Mutating a nanobody against a toluene tolerance protein

The target is a toluene tolerance protein from Pseudomonadota: MALPLGAAAQQASGTVPGPAPQELIEESAQAMLEALDADREAYQKDAAKVRALVDRVLLPHFDTDYSAMLVLGKHWRTASPEQRKRFVEAFYQSLLSKYGAALASFTGENLTMLPFRGDLASGRATVRTEVTTSDGTRVPVNYSMRATQDGWKAWDVTIEGISYVKNFRTDFGAEIDQRGLDAVIERLESESGAAGEAGDAAAG

The starting nanobody, numbered sequentially along its chain: QLQLVESGGGLVQAGGSMRLSCAASRNVLFSDLGWHRQAPGKQRELVAKILFFEISYADSVKGRFTISRDNTKNTVYLQMNSLKVEDTAVYYCAATRGVSLAEYWGQGTQVTVSS

Predicted complex (target, then binder):
Amino acid sequence: MALPLGAAAQQASGTVPGPAPQELIEESAQAMLEALDADREAYQKDAAKVRALVDRVLLPHFDTDYSAMLVLGKHWRTASPEQRKRFVEAFYQSLLSKYGAALASFTGENLTMLPFRGDLASGRATVRTEVTTSDGTRVPVNYSMRATQDGWKAWDVTIEGISYVKNFRTDFGAEIDQRGLDAVIERLESESGAAGEAGDAAAG
Amino acid sequence: QLQLVESGGGLVQAGGSMRLSCAASRNVLFSDLGWHRQAPGKQRELVAKILFFEISYADSVKGRFTISRDNTKNTVYLQMNSLKVEDTAVYYCAATRGVSLAEYWGQGTQVTVSS
């Protein structure tokens, strides 16, 4: 029987290094909470400190290239390799800049892991969680996971049924259609202040 | 374009309650979505905002006001309890698109608290 996988074949889940998807999300969330709880006031006052924590604890488990490709959608195919690299870097740093404070407000009682459903052999999984807000509201937060040769990685987050990838694909698609991809990349770079840092490191 | 439409303002006695609503023309889950107010002769100030599970309030309204959202209706609410005369202001709903383009503001709704 010929290997049934296409040109971008995924490793079977049984050969994926590192923790299974459920454990990965749980351990990452716990590591974030432990760090935040150790010095919460400092994280709330210093966005750069939050970015460093996210880069260390969360970013290695997120497939930023894959996620950004899906966000650009049709515009990925027409983007140059340089535009792709710049967008991936600027987009991710903009997410950290904008949403880091929300992460810093996360507290120890508010995360519940729900029972895993699915088949890891497919190389895809959904990790289901709930976050309880301070007023007692339970918010479903689900992570779309895929097997890679470097381990399981998240590529989308769905909050109350709303996919982050789908949401940003709609917004960036409209903005790119209006202003062009270069203008969007330049805006993201200027707003995040992070564009030059990652690019220079990659050249090394 | 994102459009925001406020409703629910009006006249209320001190100590009373009022709920403001803000309907968005599309999904705003990934936006800083919140309420601001501008009292006569004062600068516009943030009252409450919500982003995912992060909620924050101005000190002057903590314990009295509650922000919430219903993503199935693309609507954010401000429940205002124990209202004071100093809460009298035009209340504006606002959303930023996070890492996407430009802030959006509603036209405002008047809240008047009488003694």
């Amino acid at each position: 029987m010929a290997l049934p996988l296409g040109a971008a074949a995924q490793q079977a889940s049984g050969t994926v290094p590192g923790p299974a998807p459920q454990e990965l999300i749980e351990e990452s969330a716990q590591a974030m909470l432990e760090a935040l709880d150790a010095d919460r006031e400092a994280y709330q006052k210093d966005a750069a400190k939050v970015r460093a924590l996210v880069d260390r604890v969360l970013l290695p488990h997120f497939d930023t290239d894959y996620s950004a490709m899906l966000v650009l959608g049709k515009h990925w195919r027409t983007a140059s390799p340089e535009q792709r690299k710049r967008f991936v870097e600027a987009f991710y740093q903009s997410l950290l800049s904008k949403y880091g404070a929300a992460l810093a407000s996360f507290t120890g009682e508010n995360l519940t892991m729900l029972p895993f459903r699915g088949d890891l052999a497919s190389g895809r999984a959904t990790v289901r969680t709930e976050v309880t807000t301070s007023d007692g509201t339970r918010v479903p937060v689900n992570y779309s996971m895929r097997a890679t040769q470097d381990g399981w990685k998240a590529w989308d987050v769905t909050i109350e049924g709303i996919s982050y990838v789908k949401n940003f694909r709609t917004d960036f698609g409209a903005e790119i259609d209006q202003r062009g991809l270069d203008a969007v990349i330049e805006r993201l770079e200027s707003e995040s202040g992070a564009a030059g840092e990652a690019g220079d490191a990659a050249a090394g | 374009q994102l459009q925001l439409v406020e409703s629910g303002g009006g006249l209320v006695q001190a100590g009373g309650s009022m709920r403001l609503s803000c309907a968005a023309s599309r999904n705003v889950l990934f936006s800083d979505l919140g309420w601001h107010r501008q009292a006569p002769g004062k600068q516009r100030e943030l009252v409450a905002k919500i982003l995912f599970f992060e909620i924050s309030y101005a000190d002057s309204v903590k314990g009295r006001f509650t922000i919430s959202r219903d993503n199935t209706k693309n609507t954010v609410y401000l429940q205002m309890n124990s209202l004071k005369v100093e809460d009298t202001a035009v209340y504006y709903c606002a959303a930023t698109r996070g890492v996407s383009l430009a802030e959006y503001w509603g036209q405002g709704t008047q809240v008047t608290v009488s003694s």

All structures and binding effects described here are computed, not measured.

1. The nanobody takes asparagine in place of Arg26, tryptophan in place of both Arg97 and Val99, and aspartate in place of Gly98. Both arginines form salt bridges with target Asp171, Gly98 grazes target Lys98 and Tyr99, and Val99 sits among hydrophobic target residues including Phe168 and Phe172. Grafting these mutations onto the starting design, our reference, is predicted to loosen its grip greatly. No reliable pose emerges, but lost salt bridges and crowding are plausible causes.

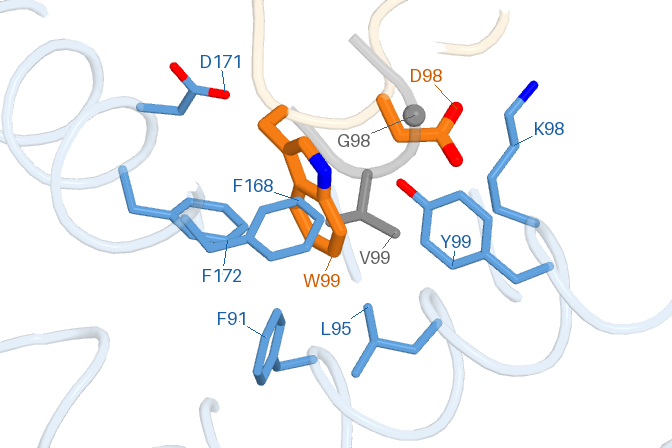
Tryptophan at 99 and aspartate at 98, overlaid on the reference pose near target Lys98, Tyr99 and Phe168, with old side chains gray, new ones orange and target residues blue. The close-ups each come from a single predicted structure, whose polar contacts are dashed; only those that persist from model to model count as bonds in the text.

2. This variant has aspartate in place of Asn27, valine in place of Leu51, alanine in place of Thr96 and methionine in place of Ser100. Thr96 has no steady contact, while the others touch target Ile162, Tyr99 and Asp171, respectively. Introduced together, the mutations are a predicted setback for binding. The pose is uncertain, and no single change can be blamed.

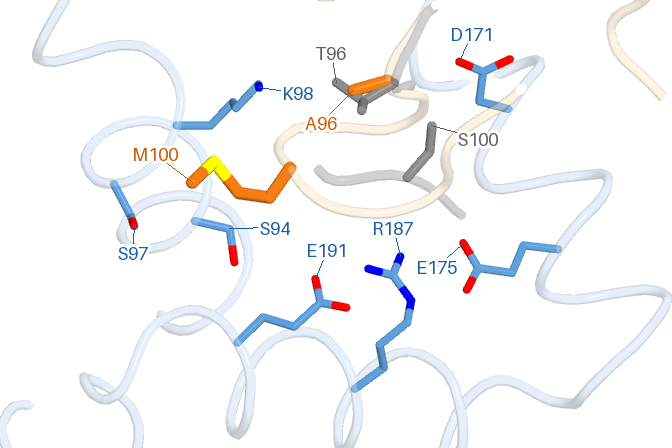
Methionine at 100 and alanine at 96, overlaid on the reference pose near target Lys98, Asp171 and Arg187.

3. Tyrosine in place of Arg97 removes a salt bridge between CDR3 and target Asp171. For this variant, the modelled interface binds worse. It cannot be placed reliably, though a bulky neutral ring may be a poor partner for the carboxylate.

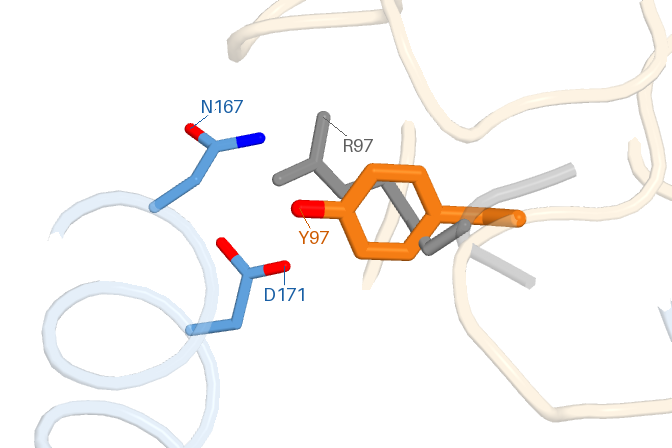
Tyrosine at 97, with target Asn167 and Asp171.

4. Serine in place of Phe30 comes with glycine in place of Arg97, the partner of target Asp171. Phe30 lies against target Ile162, Tyr164, Asn167 and Phe168. If both mutations are made, binding is expected to be poorer. The new contacts are unclear, but losing either the ring or the salt bridge could contribute.

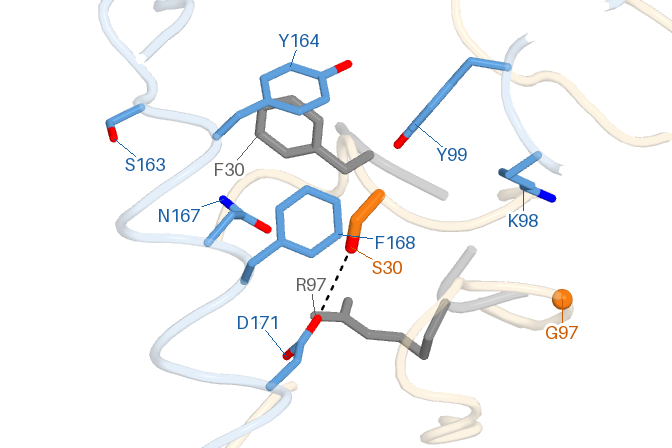
Serine at 30 and glycine at 97, with target Tyr164, Phe168 and Asp171.

5. Next come valine in place of Glu54, asparagine in place of Arg97, alanine in place of Val99 and threonine in place of Ser100. Glu54 skims target Ala101 and Ala102, Arg97 and Ser100 meet target Asp171, and Val99 occupies the hydrophobic patch around target Phe172. Grafting the set onto the reference improves its predicted grip, and this becomes the new reference. Val54 rests on target Ala102, Asn97 hydrogen-bonds to Asp171, Ala99 stays in the patch, and Thr100 touches Asp171 and Phe172. The credit cannot be divided, but a neutral hydrogen bond donor appears workable at 97.

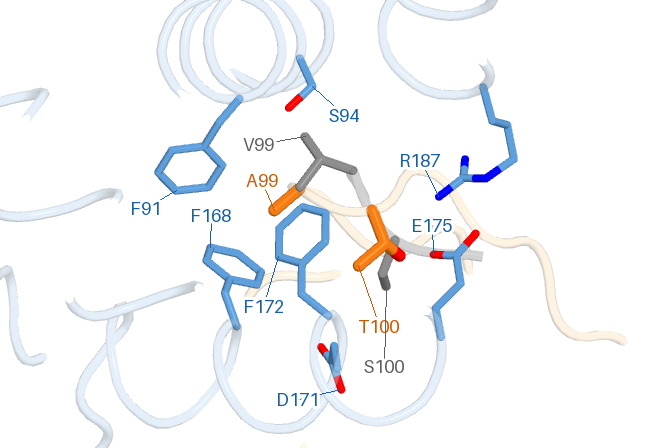
Alanine at 99 and threonine at 100, with target Phe168, Asp171, Phe172 and Arg187.

6. Isoleucine goes in place of Leu101, which in the reference touches target Ser94, Lys98, Leu188, Glu191 and Ser192. Introduced into this binder, the mutation is a computed setback. Ile101 touches only target Arg187 and Glu191, and binder Asp32 loses its salt bridge to Lys98. Branching nearer the backbone may fit this spot less well.

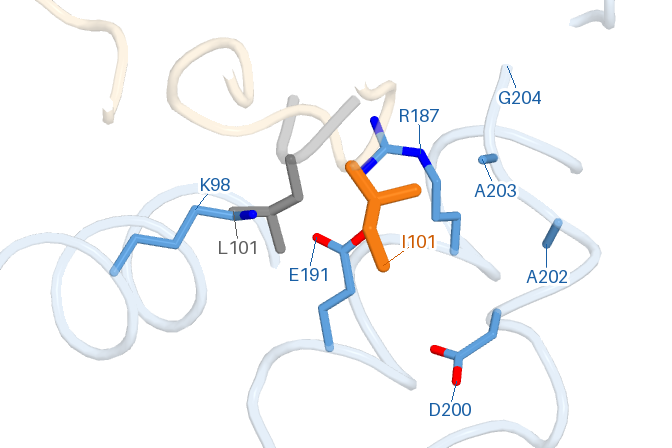
Isoleucine at 101, with target Lys98, Arg187 and Glu191.

7. Leucine in place of binder Ala102 enlarges a residue that only brushes target Arg187. For this variant, the interface is predicted to bind far worse. There is no dependable pose to explain it, though extra bulk might disturb CDR3.

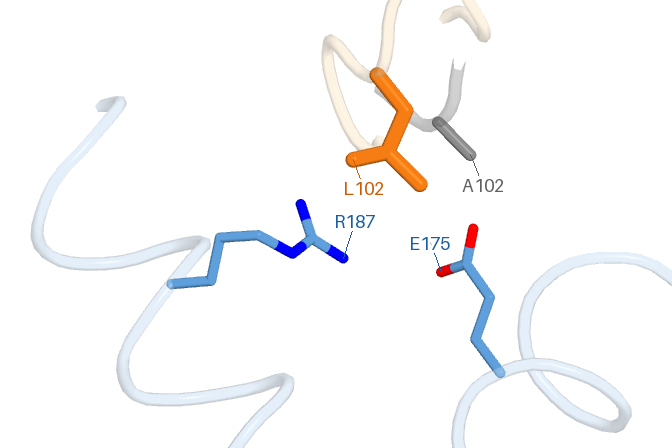
Leucine at 102, with target Glu175 and Arg187.

8. This variant carries histidine in place of Arg26, phenylalanine in place of Leu29, glutamine in place of Leu51 and leucine in place of Gly98. Arg26 pairs with target Asp171, Leu29 touches target Ile159 and Ile162, and Leu51 and Gly98 adjoin target Lys98 and Tyr99. If all four are made, binding is expected to be much poorer. The pose is unresolved, so crowding at 98 and the lost salt bridge are only candidate explanations.

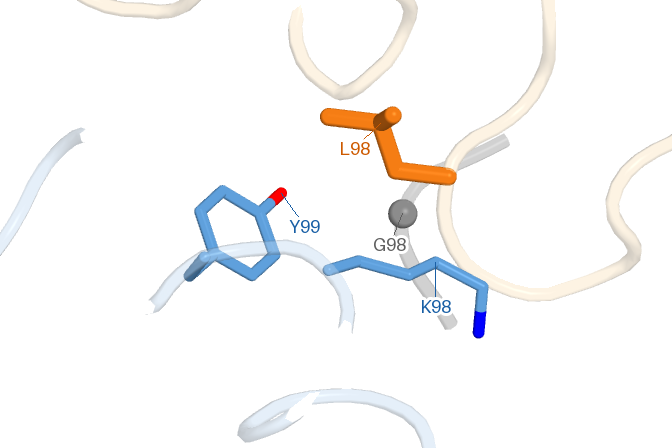
Leucine at 98, with target Lys98 and Tyr99.

9. Serine in place of Leu101 puts a small polar group where a hydrocarbon meets target Lys98, Leu188 and Glu191. Grafting it onto the reference tightens the modelled grip, and the mutation is carried forward. Ser101 hydrogen-bonds to Lys98 and Glu191, while the backbones of binder Gly98 and Ala99 gain bonds to target Lys98 and Arg187, respectively. A hydroxyl probably suits these charged neighbours well enough to outweigh the loss of binder Asp32's salt bridge.

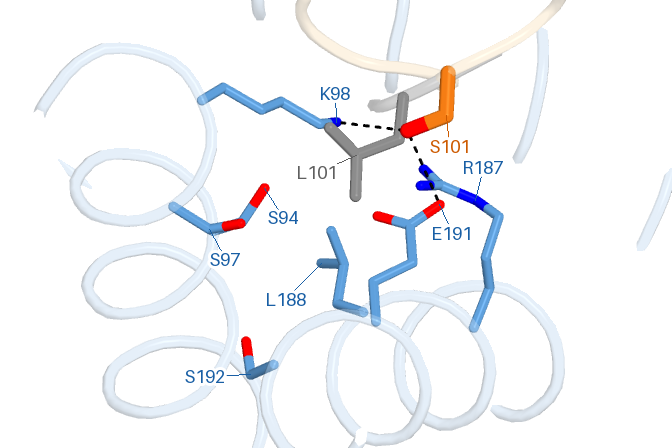
Serine at 101, with target Lys98, Arg187 and Glu191.

10. Glutamate in place of Leu51 accompanies serine in place of Ala99. Leu51 leans on target Tyr99, and Ala99 on target Phe168 and Phe172. Introduced together, they are a large setback for predicted binding. Glu51 leaves Tyr99 and scarcely reaches target Ala102, while Ser99 keeps both phenylalanines and hydrogen-bonds to target Asp171. The cost of placing polar groups against nonpolar surfaces may exceed the value of that bond.

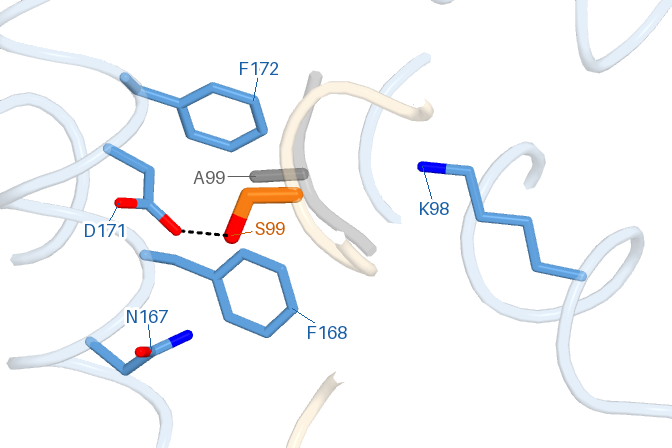
Serine at 99, with target Phe168, Asp171 and Phe172.

11. CDR2 receives leucine in place of Phe52 and lysine in place of Val54. Phe52 contacts target Tyr99 and Ile159, and Val54 contacts target Ala102 and Ser105. For this variant, the computed interface binds better, making it the reference. Leu52 lies on target Tyr99 and Ala102, and Lys54 on target Ala101 and Ala102. Binder Leu51 also reaches that Ala102, and binder Phe53 gains target Thr133 and Val139. The loop seems to settle more snugly, though either mutation could be responsible.

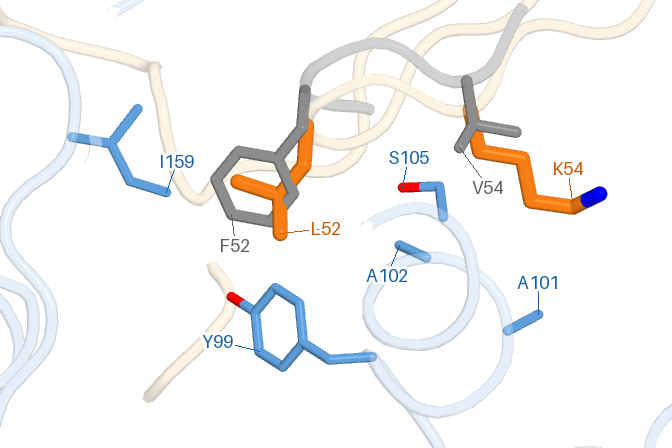
Lysine at 54 and leucine at 52, with target Tyr99, Ala101, Ala102 and Ile159.

12. Tyrosine goes in place of Leu52, which rests on target Tyr99 and Ala102. If this mutation is made, binding is expected to be far poorer. Tyr52 keeps both contacts and adds target Ile159, but binder Phe53 loses target Val141, and Ser101 loses a hydrogen bond to target Arg187. These shifts hardly explain so large a drop, though burying the hydroxyl may be costly.

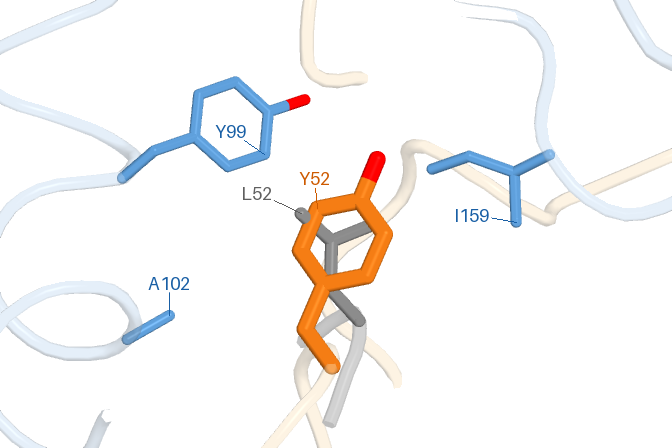
Tyrosine at 52, with target Tyr99, Ala102 and Ile159.

13. Lysine in place of Ser101 changes a residue that now hydrogen-bonds to target Lys98, Arg187 and Glu191. Introduced into the reference, it is a major predicted setback. Lys101 touches Glu191 but sits close to the likewise positive Lys98, and binder Thr100 loses its backbone bond to Arg187. Repulsion and lost hydrogen bonds are the likely causes.

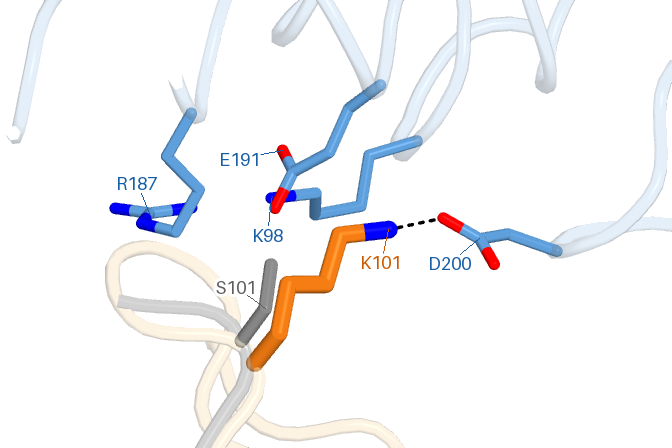
Lysine at 101, with target Lys98, Arg187 and Glu191.

14. Leucine in place of Lys54 is paired with threonine in place of Asn97. Lys54 touches target Ala101 and Ala102, and Asn97 hydrogen-bonds to target Asp171. For this variant, the modelled interface binds worse. Leu54 keeps both alanines, but Thr97 only grazes Asp171, and binder Leu51 and Leu52 slip off target Ala102. The missing bond, looser CDR2 packing or both may be responsible.

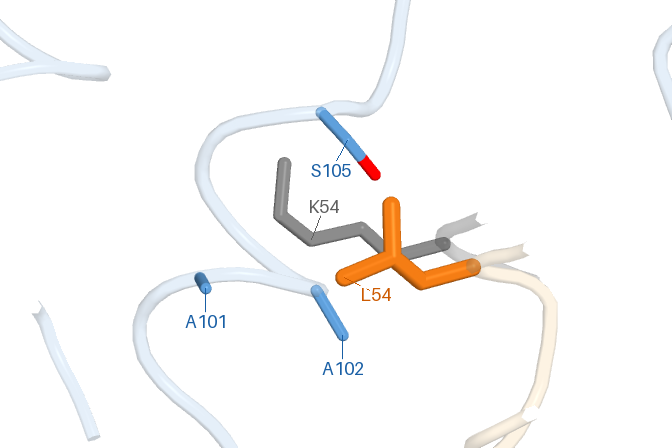
Leucine at 54, with target Ala101, Ala102 and Ser105.

15. CDR1 takes methionine in place of Asn27 and glycine in place of Phe30. Both old residues touch target Ile162, and Phe30 also meets neighbours including target Ile159, Tyr164 and Phe168. Grafting the pair onto the reference is predicted to loosen its grip sharply. No trustworthy pose results. Removing the ring probably leaves a gap, although its effect is not isolated.

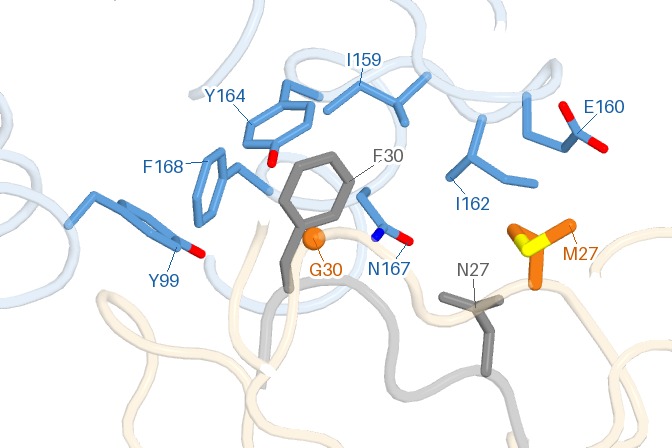
Glycine at 30 and methionine at 27, with target Ile162, Tyr164 and Phe168.

The best design overall is variant 11, which carries Leu52, Lys54, Asn97, Ala99, Thr100 and Ser101. Its interface is modelled with confidence, and it is predicted to bind far better than the start.

Its sequence: QLQLVESGGGLVQAGGSMRLSCAASRNVLFSDLGWHRQAPGKQRELVAKILLFKISYADSVKGRFTISRDNTKNTVYLQMNSLKVEDTAVYYCAATNGATSAEYWGQGTQVTVSS

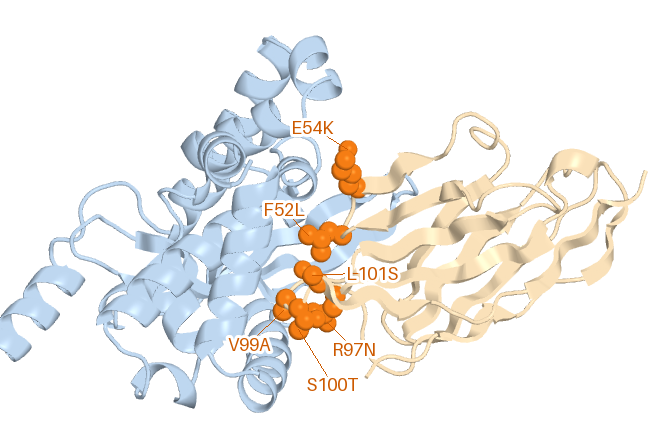
The final complex, with the target pale blue, the binder pale orange and side chains that differ from the start as orange spheres.

Against this target, the predictions favor hydrophobic packing from CDR1 and CDR2. Binder Leu29 and Phe30 cover target Ile159 and Ile162, leucines at 51 and 52 sit on target Tyr99 and Ala102, and Phe53 reaches target Phe106 and the nearby strands. The target's charged residues call for polar partners: Arg26 and Asn97 for Asp171, and a small serine at 101 for Lys98, Arg187 and Glu191. Binder Gly98, Ala99 and Thr100 keep CDR3 compact and supply backbone hydrogen bonds.

The clearest things to avoid, each tested alone, are tyrosine at binder position 52 or 97, isoleucine or lysine at 101, and leucine at 102. Removing Phe30, making 51 polar and enlarging Gly98 also look unfavorable in the predictions, but that evidence comes only from combined mutations.